Nanobody design against sporulation protein YabP

The target is sporulation protein YabP from Eubacteriales.

Target sequence: MEDRIMKNHKISLFNRGSGSISGVREVISFDLNEIILDTEQGLLMIHGEDLHVTRLTVEKGEVEIEGVVDSFVYSDSGPGKGEKGGIMRRLFR

Starting nanobody, numbered sequentially along the chain: QVQLVESGGGLVQAGDSLRLSCAASGLTVSSSMFGWFRQAPGREREFVASIIWSINRTYGTDSVKGRFAISRDNAKNTMYLQMNSLKPEDTAVYYCAARRALRPAGEPAYWGQGTQVTVSS

The predicted pose of the binder on its target:
Amino acid sequence: MEDRIMKNHKISLFNRGSGSISGVREVISFDLNEIILDTEQGLLMIHGEDLHVTRLTVEKGEVEIEGVVDSFVYSDSGPGKGEKGGIMRRLFR
Amino acid sequence: QVQLVESGGGLVQAGDSLRLSCAASGLTVSSSMFGWFRQAPGREREFVASIIWSINRTYGTDSVKGRFAISRDNAKNTMYLQMNSLKPEDTAVYYCAARRALRPAGEPAYWGQGTQVTVSS
Repeated sequence: MEDRIMKNHKISLFNRGSGSISGVREVISFDLNEIILDTEQGLLMIHGEDLHVTRLTVEKGEVEIEGVVDSFVYSDSGPGKGEKGGIMRRLFR
Repeated sequence: QVQLVESGGGLVQAGDSLRLSCAASGLTVSSSMFGWFRQAPGREREFVASIIWSINRTYGTDSVKGRFAISRDNAKNTMYLQMNSLKPEDTAVYYCAARRALRPAGEPAYWGQGTQVTVSS
């Protein structure tokens, strides 16, 4: 049985290069062009170049990243939509 | 070697319920993400629902929202898909899939053989 306390989800990005994300429940996947996080506010896709997860504090739900960030997209946002199907098809290839 | 074995498919009437099971072996479920996908003839395989096992976090596609529920049983290393209020458009082969956590999105996942679900009107 797993209990958890809801945490605030916050993104801080400095110069498109250093990012801090809170309210992260799990790092689902990562590579140099894409990081996918499960957050308190849903699945978050981070697209960019030379992306790295530089720090992960699981008990605090905090992730630090570095690289060149192009976008932050939630799976249910926008008309071009990060539809869950597209993300899931990549994750279950 | 990883094995995923689906069961629970069959022929039912519109409005009926079915529960699909996916039993996993050869894989540490607590460090894995599981999903259900389905494929109807002539269509692309589509996402239905998924679960991050360790934290019991679930996601589901809009077309099945409120009708399908994904769950897991730690004691049996088994994932379930409860399908209620079935419609003819839910007719498809349903596949169980699994991936390890903290791996690139493009890395191949593990797939089961599929189980047929047929919903007649």

All structures and binding outcomes described here are computational predictions, with no measurement behind them.

The first candidate, P104S, ranks lower than the starting sequence. P104 in CDR3 only grazes target residues S29, F30 and D31, yet with serine the nanobody can no longer be placed reliably. Proline restricts the backbone, so its role may be to shape the loop.

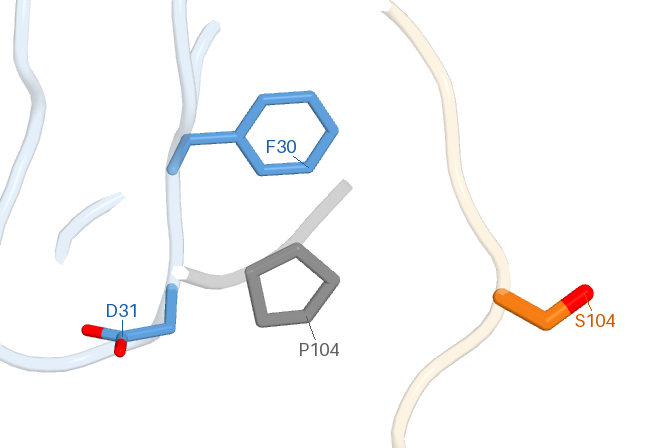
P104S laid onto the parent's pose near target F30 and D31, with the old side chain gray, the new one orange and target residues blue. These views use one predicted model apiece and draw its polar contacts as dashes; only those that persist from model to model count as bonds in the text.

With R57K in CDR2, predicted binding is essentially unchanged. The arginine forms a salt bridge with target D38 and a hydrogen bond to the backbone of target T39. Lysine makes neither and still lies against the like-charged target R25. The contacts do not explain why these losses cost so little, and R57 stays.

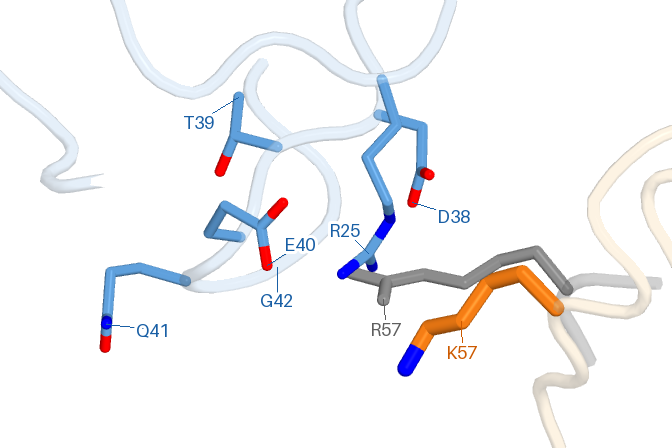
R57K with target R25, D38, T39 and their neighbours.

I55V ranks about level with the parent sequence. Both isoleucine and valine at this CDR2 position only brush target R25, E26 and D38, so removing a carbon changes little. The neighbouring binder residue S54 picks up a hydrogen bond to target E26, with no evident benefit, and I55 is retained.

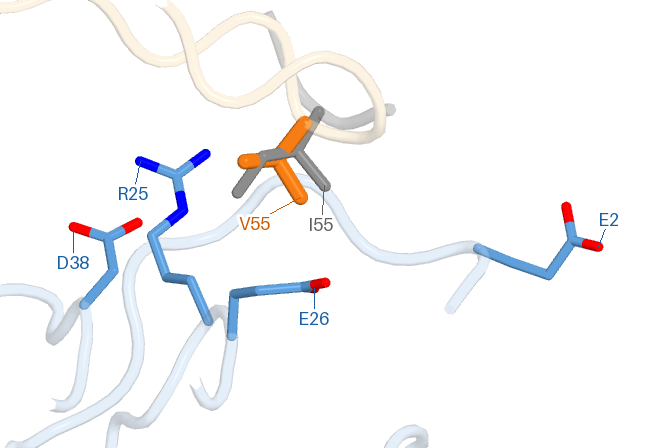
I55V with target E2, R25, E26 and D38.

G35I is expected to be a much weaker binder. G35 in CDR1 lies just within reach of target F92, and the isoleucine variant has no dependable binding mode. A bulky, branched side chain probably crowds the space that F92 occupies or disturbs the surrounding nanobody residues.

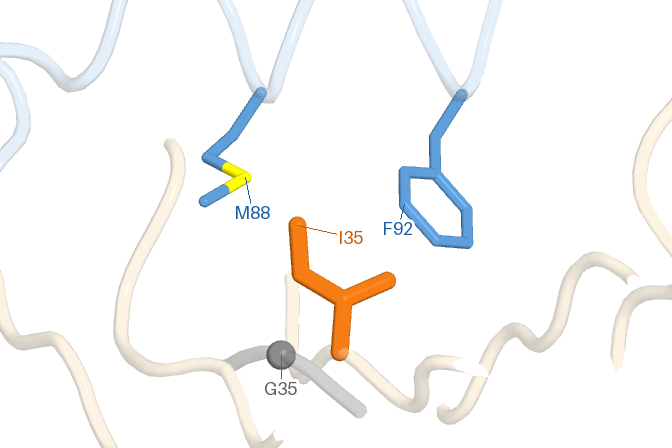
G35I with target M88 and F92.

Predicted binding is improved by L102Q in CDR3. Leucine rests against target V27 and F30. Glutamine keeps the V27 contact and gives up F30, while its backbone now hydrogen bonds to that of target I28. Elsewhere, binder Y59 settles against target D38, and binder E44 loses its salt bridge with target R89. Closer pairing with the target strand may outweigh the losses. This candidate becomes the parent sequence.

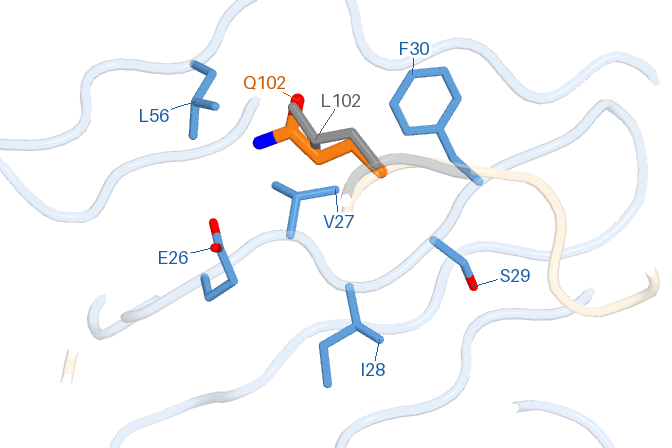
L102Q with the target stretch from E26 to F30, and L56.

The predicted effect of S50R in CDR2 is negative. The small serine sits against target M88. Arginine keeps that contact and reaches the backbone of target V27 and I28, but the whole nanobody shifts. Binder M33 leaves target M88, and binder I52 leaves target I28 and D38. New contacts form, including a salt bridge from binder R57 to target E26, but they apparently do not make up for the original fit.

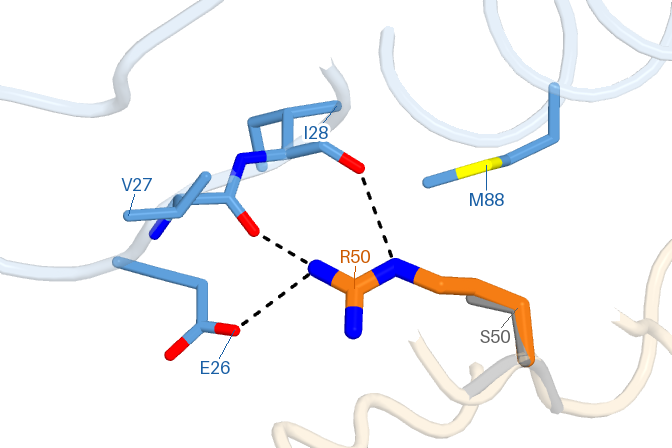
S50R with target E26, V27, I28 and M88, the old binder laid onto the new pose.

A105I is expected to be a stronger binder. Alanine at this CDR3 position makes only glancing contact with the target. Isoleucine lies against target E34, I36 and R90, and its backbone hydrogen bonds to target S29. Binder R99 and the backbone of binder R103 also bond to S29, and framework F37 meets target R89. The larger hydrophobic side chain seems to fill spare room and seat the loop more firmly. I105 is carried forward.

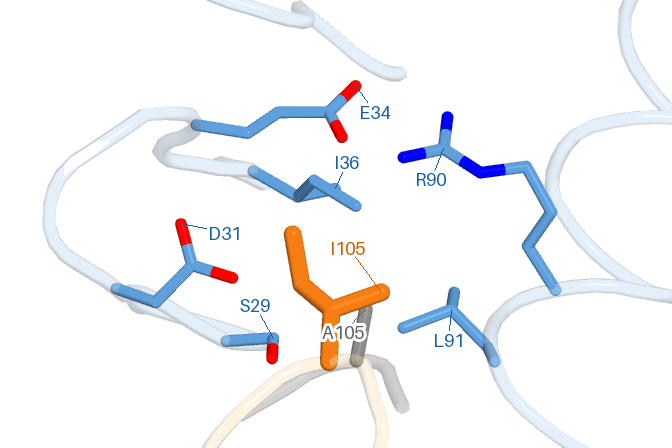
A105I with target S29, D31, E34, I36, R90 and L91.

R103L, also in CDR3, ranks lower than the new parent sequence. Arginine and leucine both engage the target only through a backbone hydrogen bond to S29, so the contacts leave the drop unexplained. This side chain may face solvent, where a charged group would be more suitable.

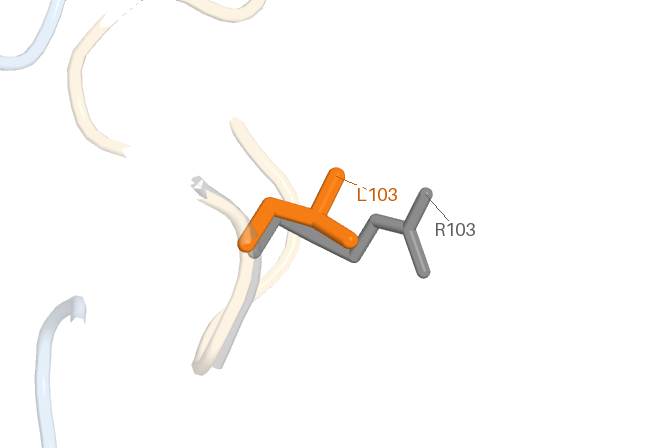
R103L, with no target residue close enough to be drawn.

Predicted binding is sharply reduced by R99M. R99 in CDR3 hydrogen bonds to target S29 and to the backbone of target I28 and L91, while also lying against L91 and F92. It thus links the target's strand to its C-terminal end. Methionine offers a long nonpolar chain but cannot donate side-chain hydrogen bonds, which may be why no reliable complex emerges.

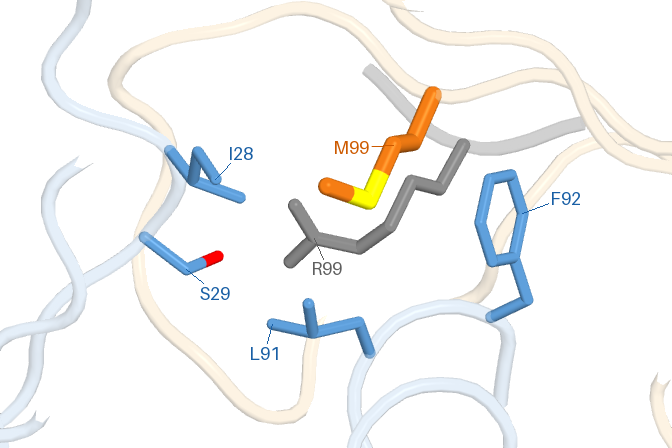
R99M with target I28, S29, L91 and F92.

For S54R in CDR2, the predicted effect is positive. Serine has no lasting contact with the target, whereas arginine forms a salt bridge with target E26 and a hydrogen bond to the backbone of target R25. Binder I52 also comes to rest against E26. The long, positive side chain appears to reach an acidic partner that serine could not hold steadily. R54 joins the parent sequence.

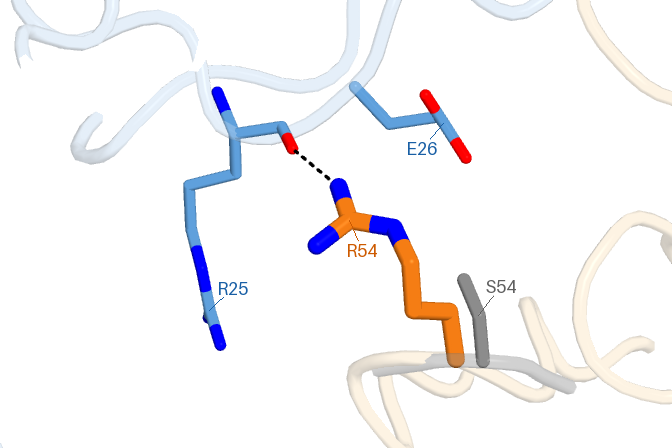
S54R with target R25 and E26.

R99Q ranks far lower than the parent sequence. The arginine's bonds to target I28, S29 and L91 give way to a complex that cannot be modelled with confidence. Glutamine can donate hydrogen bonds, but it is shorter and uncharged. Together with R99M, this suggests that the site needs arginine's combination of reach and a charged, hydrogen-bonding tip.

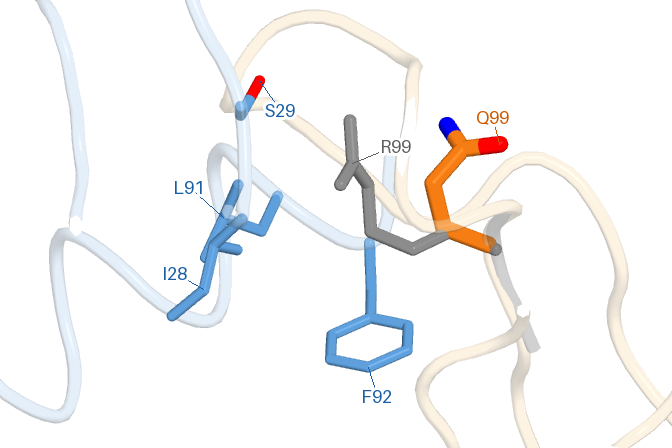
R99Q laid onto the parent's pose, with target I28, S29, L91 and F92.

Y59I in CDR2 is expected to be a weaker binder. Isoleucine preserves the tyrosine's contacts with target L43 and M88 but loses the hydrogen bond to target D38. Binder R57 also lets go of the target T39 backbone and leans against target R25. Hydrophobic contact alone seems insufficient where a nonpolar patch borders an acidic residue.

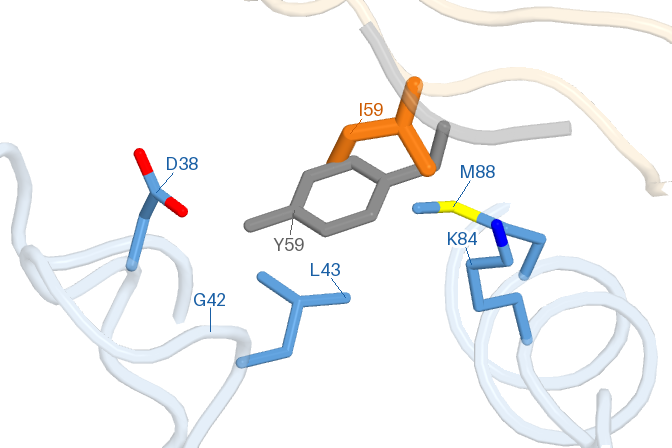
Y59I with target D38, G42, L43, K84 and M88.

With I55D, predicted binding is reduced. In the current parent sequence, I55 lies against target R25. Aspartate keeps that contact but forms no salt bridge, and it brings a negative charge close to target D38. Because the neutral valine was tolerated earlier, repulsion is a likelier cause than smaller size.

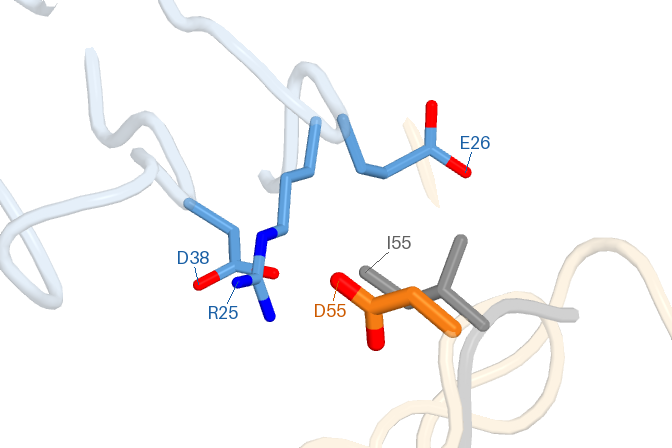
I55D with target R25, E26 and D38.

Q102N ranks lower. Asparagine keeps the contact with target V27 and the backbone bond to target I28, and even adds a backbone bond to V27, so the contacts do not account for the result. With leucine also behind glutamine, the position may need both polarity and length.

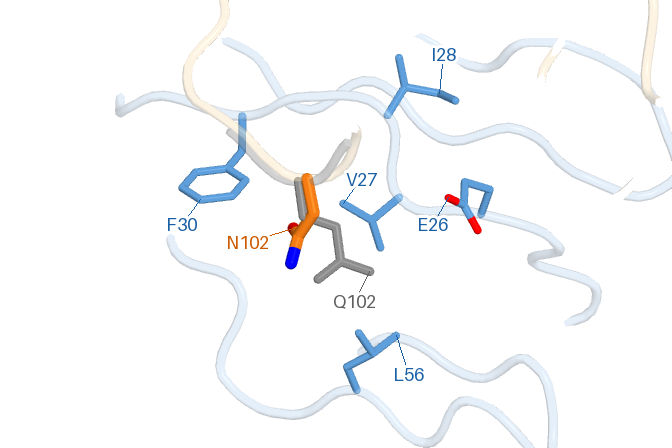
Q102N with target E26, V27, I28, F30 and L56.

A101L in CDR3 improves predicted binding. Alanine hardly reaches target E26, V27 and I28, while leucine makes close contact with E26 and I28. Binder R99 loses its hydrogen bonds to target I28 and S29 but keeps its hold on L91 and F92. The added nonpolar cover over the strand seems to more than compensate, and this candidate becomes the parent sequence.

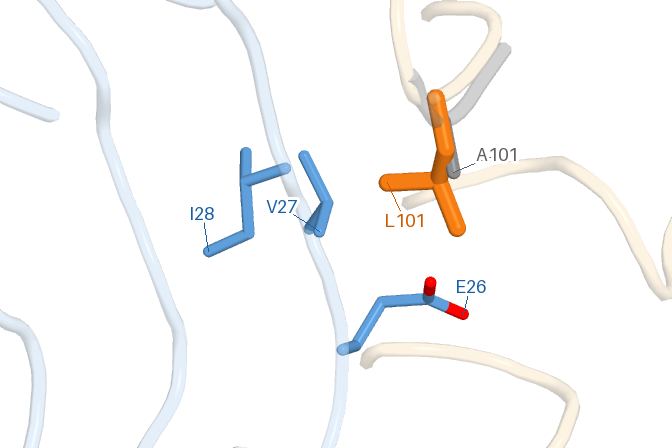
A101L with target E26, V27 and I28.

F34I in CDR1 has no clear effect on predicted binding. Both side chains make only marginal contact with target F92. Binder S50 trades target M88 for F92, binder W111 gains contact with target R93, and binder R57 loses its bond to the target T39 backbone. These small changes may cancel out, and F34 is kept.

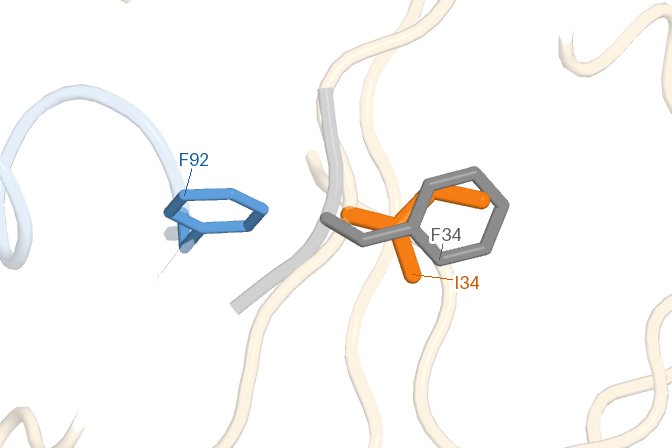
F34I with target F92.

The best design carries S54R/A101L/L102Q/A105I. It ranks far higher than the starting nanobody, and its interface is predicted with confidence.

Final sequence: QVQLVESGGGLVQAGDSLRLSCAASGLTVSSSMFGWFRQAPGREREFVASIIWRINRTYGTDSVKGRFAISRDNAKNTMYLQMNSLKPEDTAVYYCAARRLQRPIGEPAYWGQGTQVTVSS

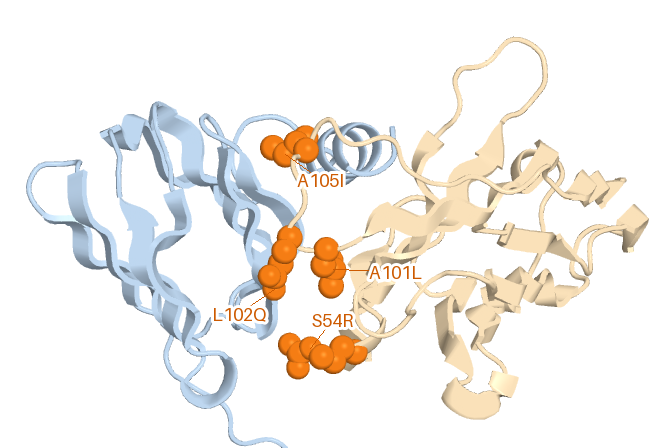
The final complex, with the target pale blue, the binder pale orange and the side chains that differ from the start as orange spheres.

The predictions favor a binder that holds the target's C-terminal residues and its R25 to F30 strand together. Target M88, L91 and F92 are covered by a largely hydrophobic surface of binder M33, F37, F47, A97, A109 and W111. Beside it, glycine at 35 and serine at 50 fare better than the bulky replacements tried. Arginine at 99, bonded to the target L91 backbone, is strongly preferred.

Along the strand, the predictions favor CDR3 backbone hydrogen bonds to target I28, S29 and F30, with substantial aliphatic side chains at binder 101, against target E26 and I28, and at 105, against target I36 and R90. Glutamine is preferred at 102, and in the final model it hydrogen bonds to target E26. The target's acidic residues call for positive or hydrogen-bonding partners: arginine at binder 54 for E26 and tyrosine at 59 for D38, while 57 accepts arginine or lysine. The changes to avoid are added bulk at binder 35 or 50, a negative charge at 55, loss of R99 or of the Y59 hydroxyl, and the assumption that R103 and P104 are free to vary because their side chains contribute little contact.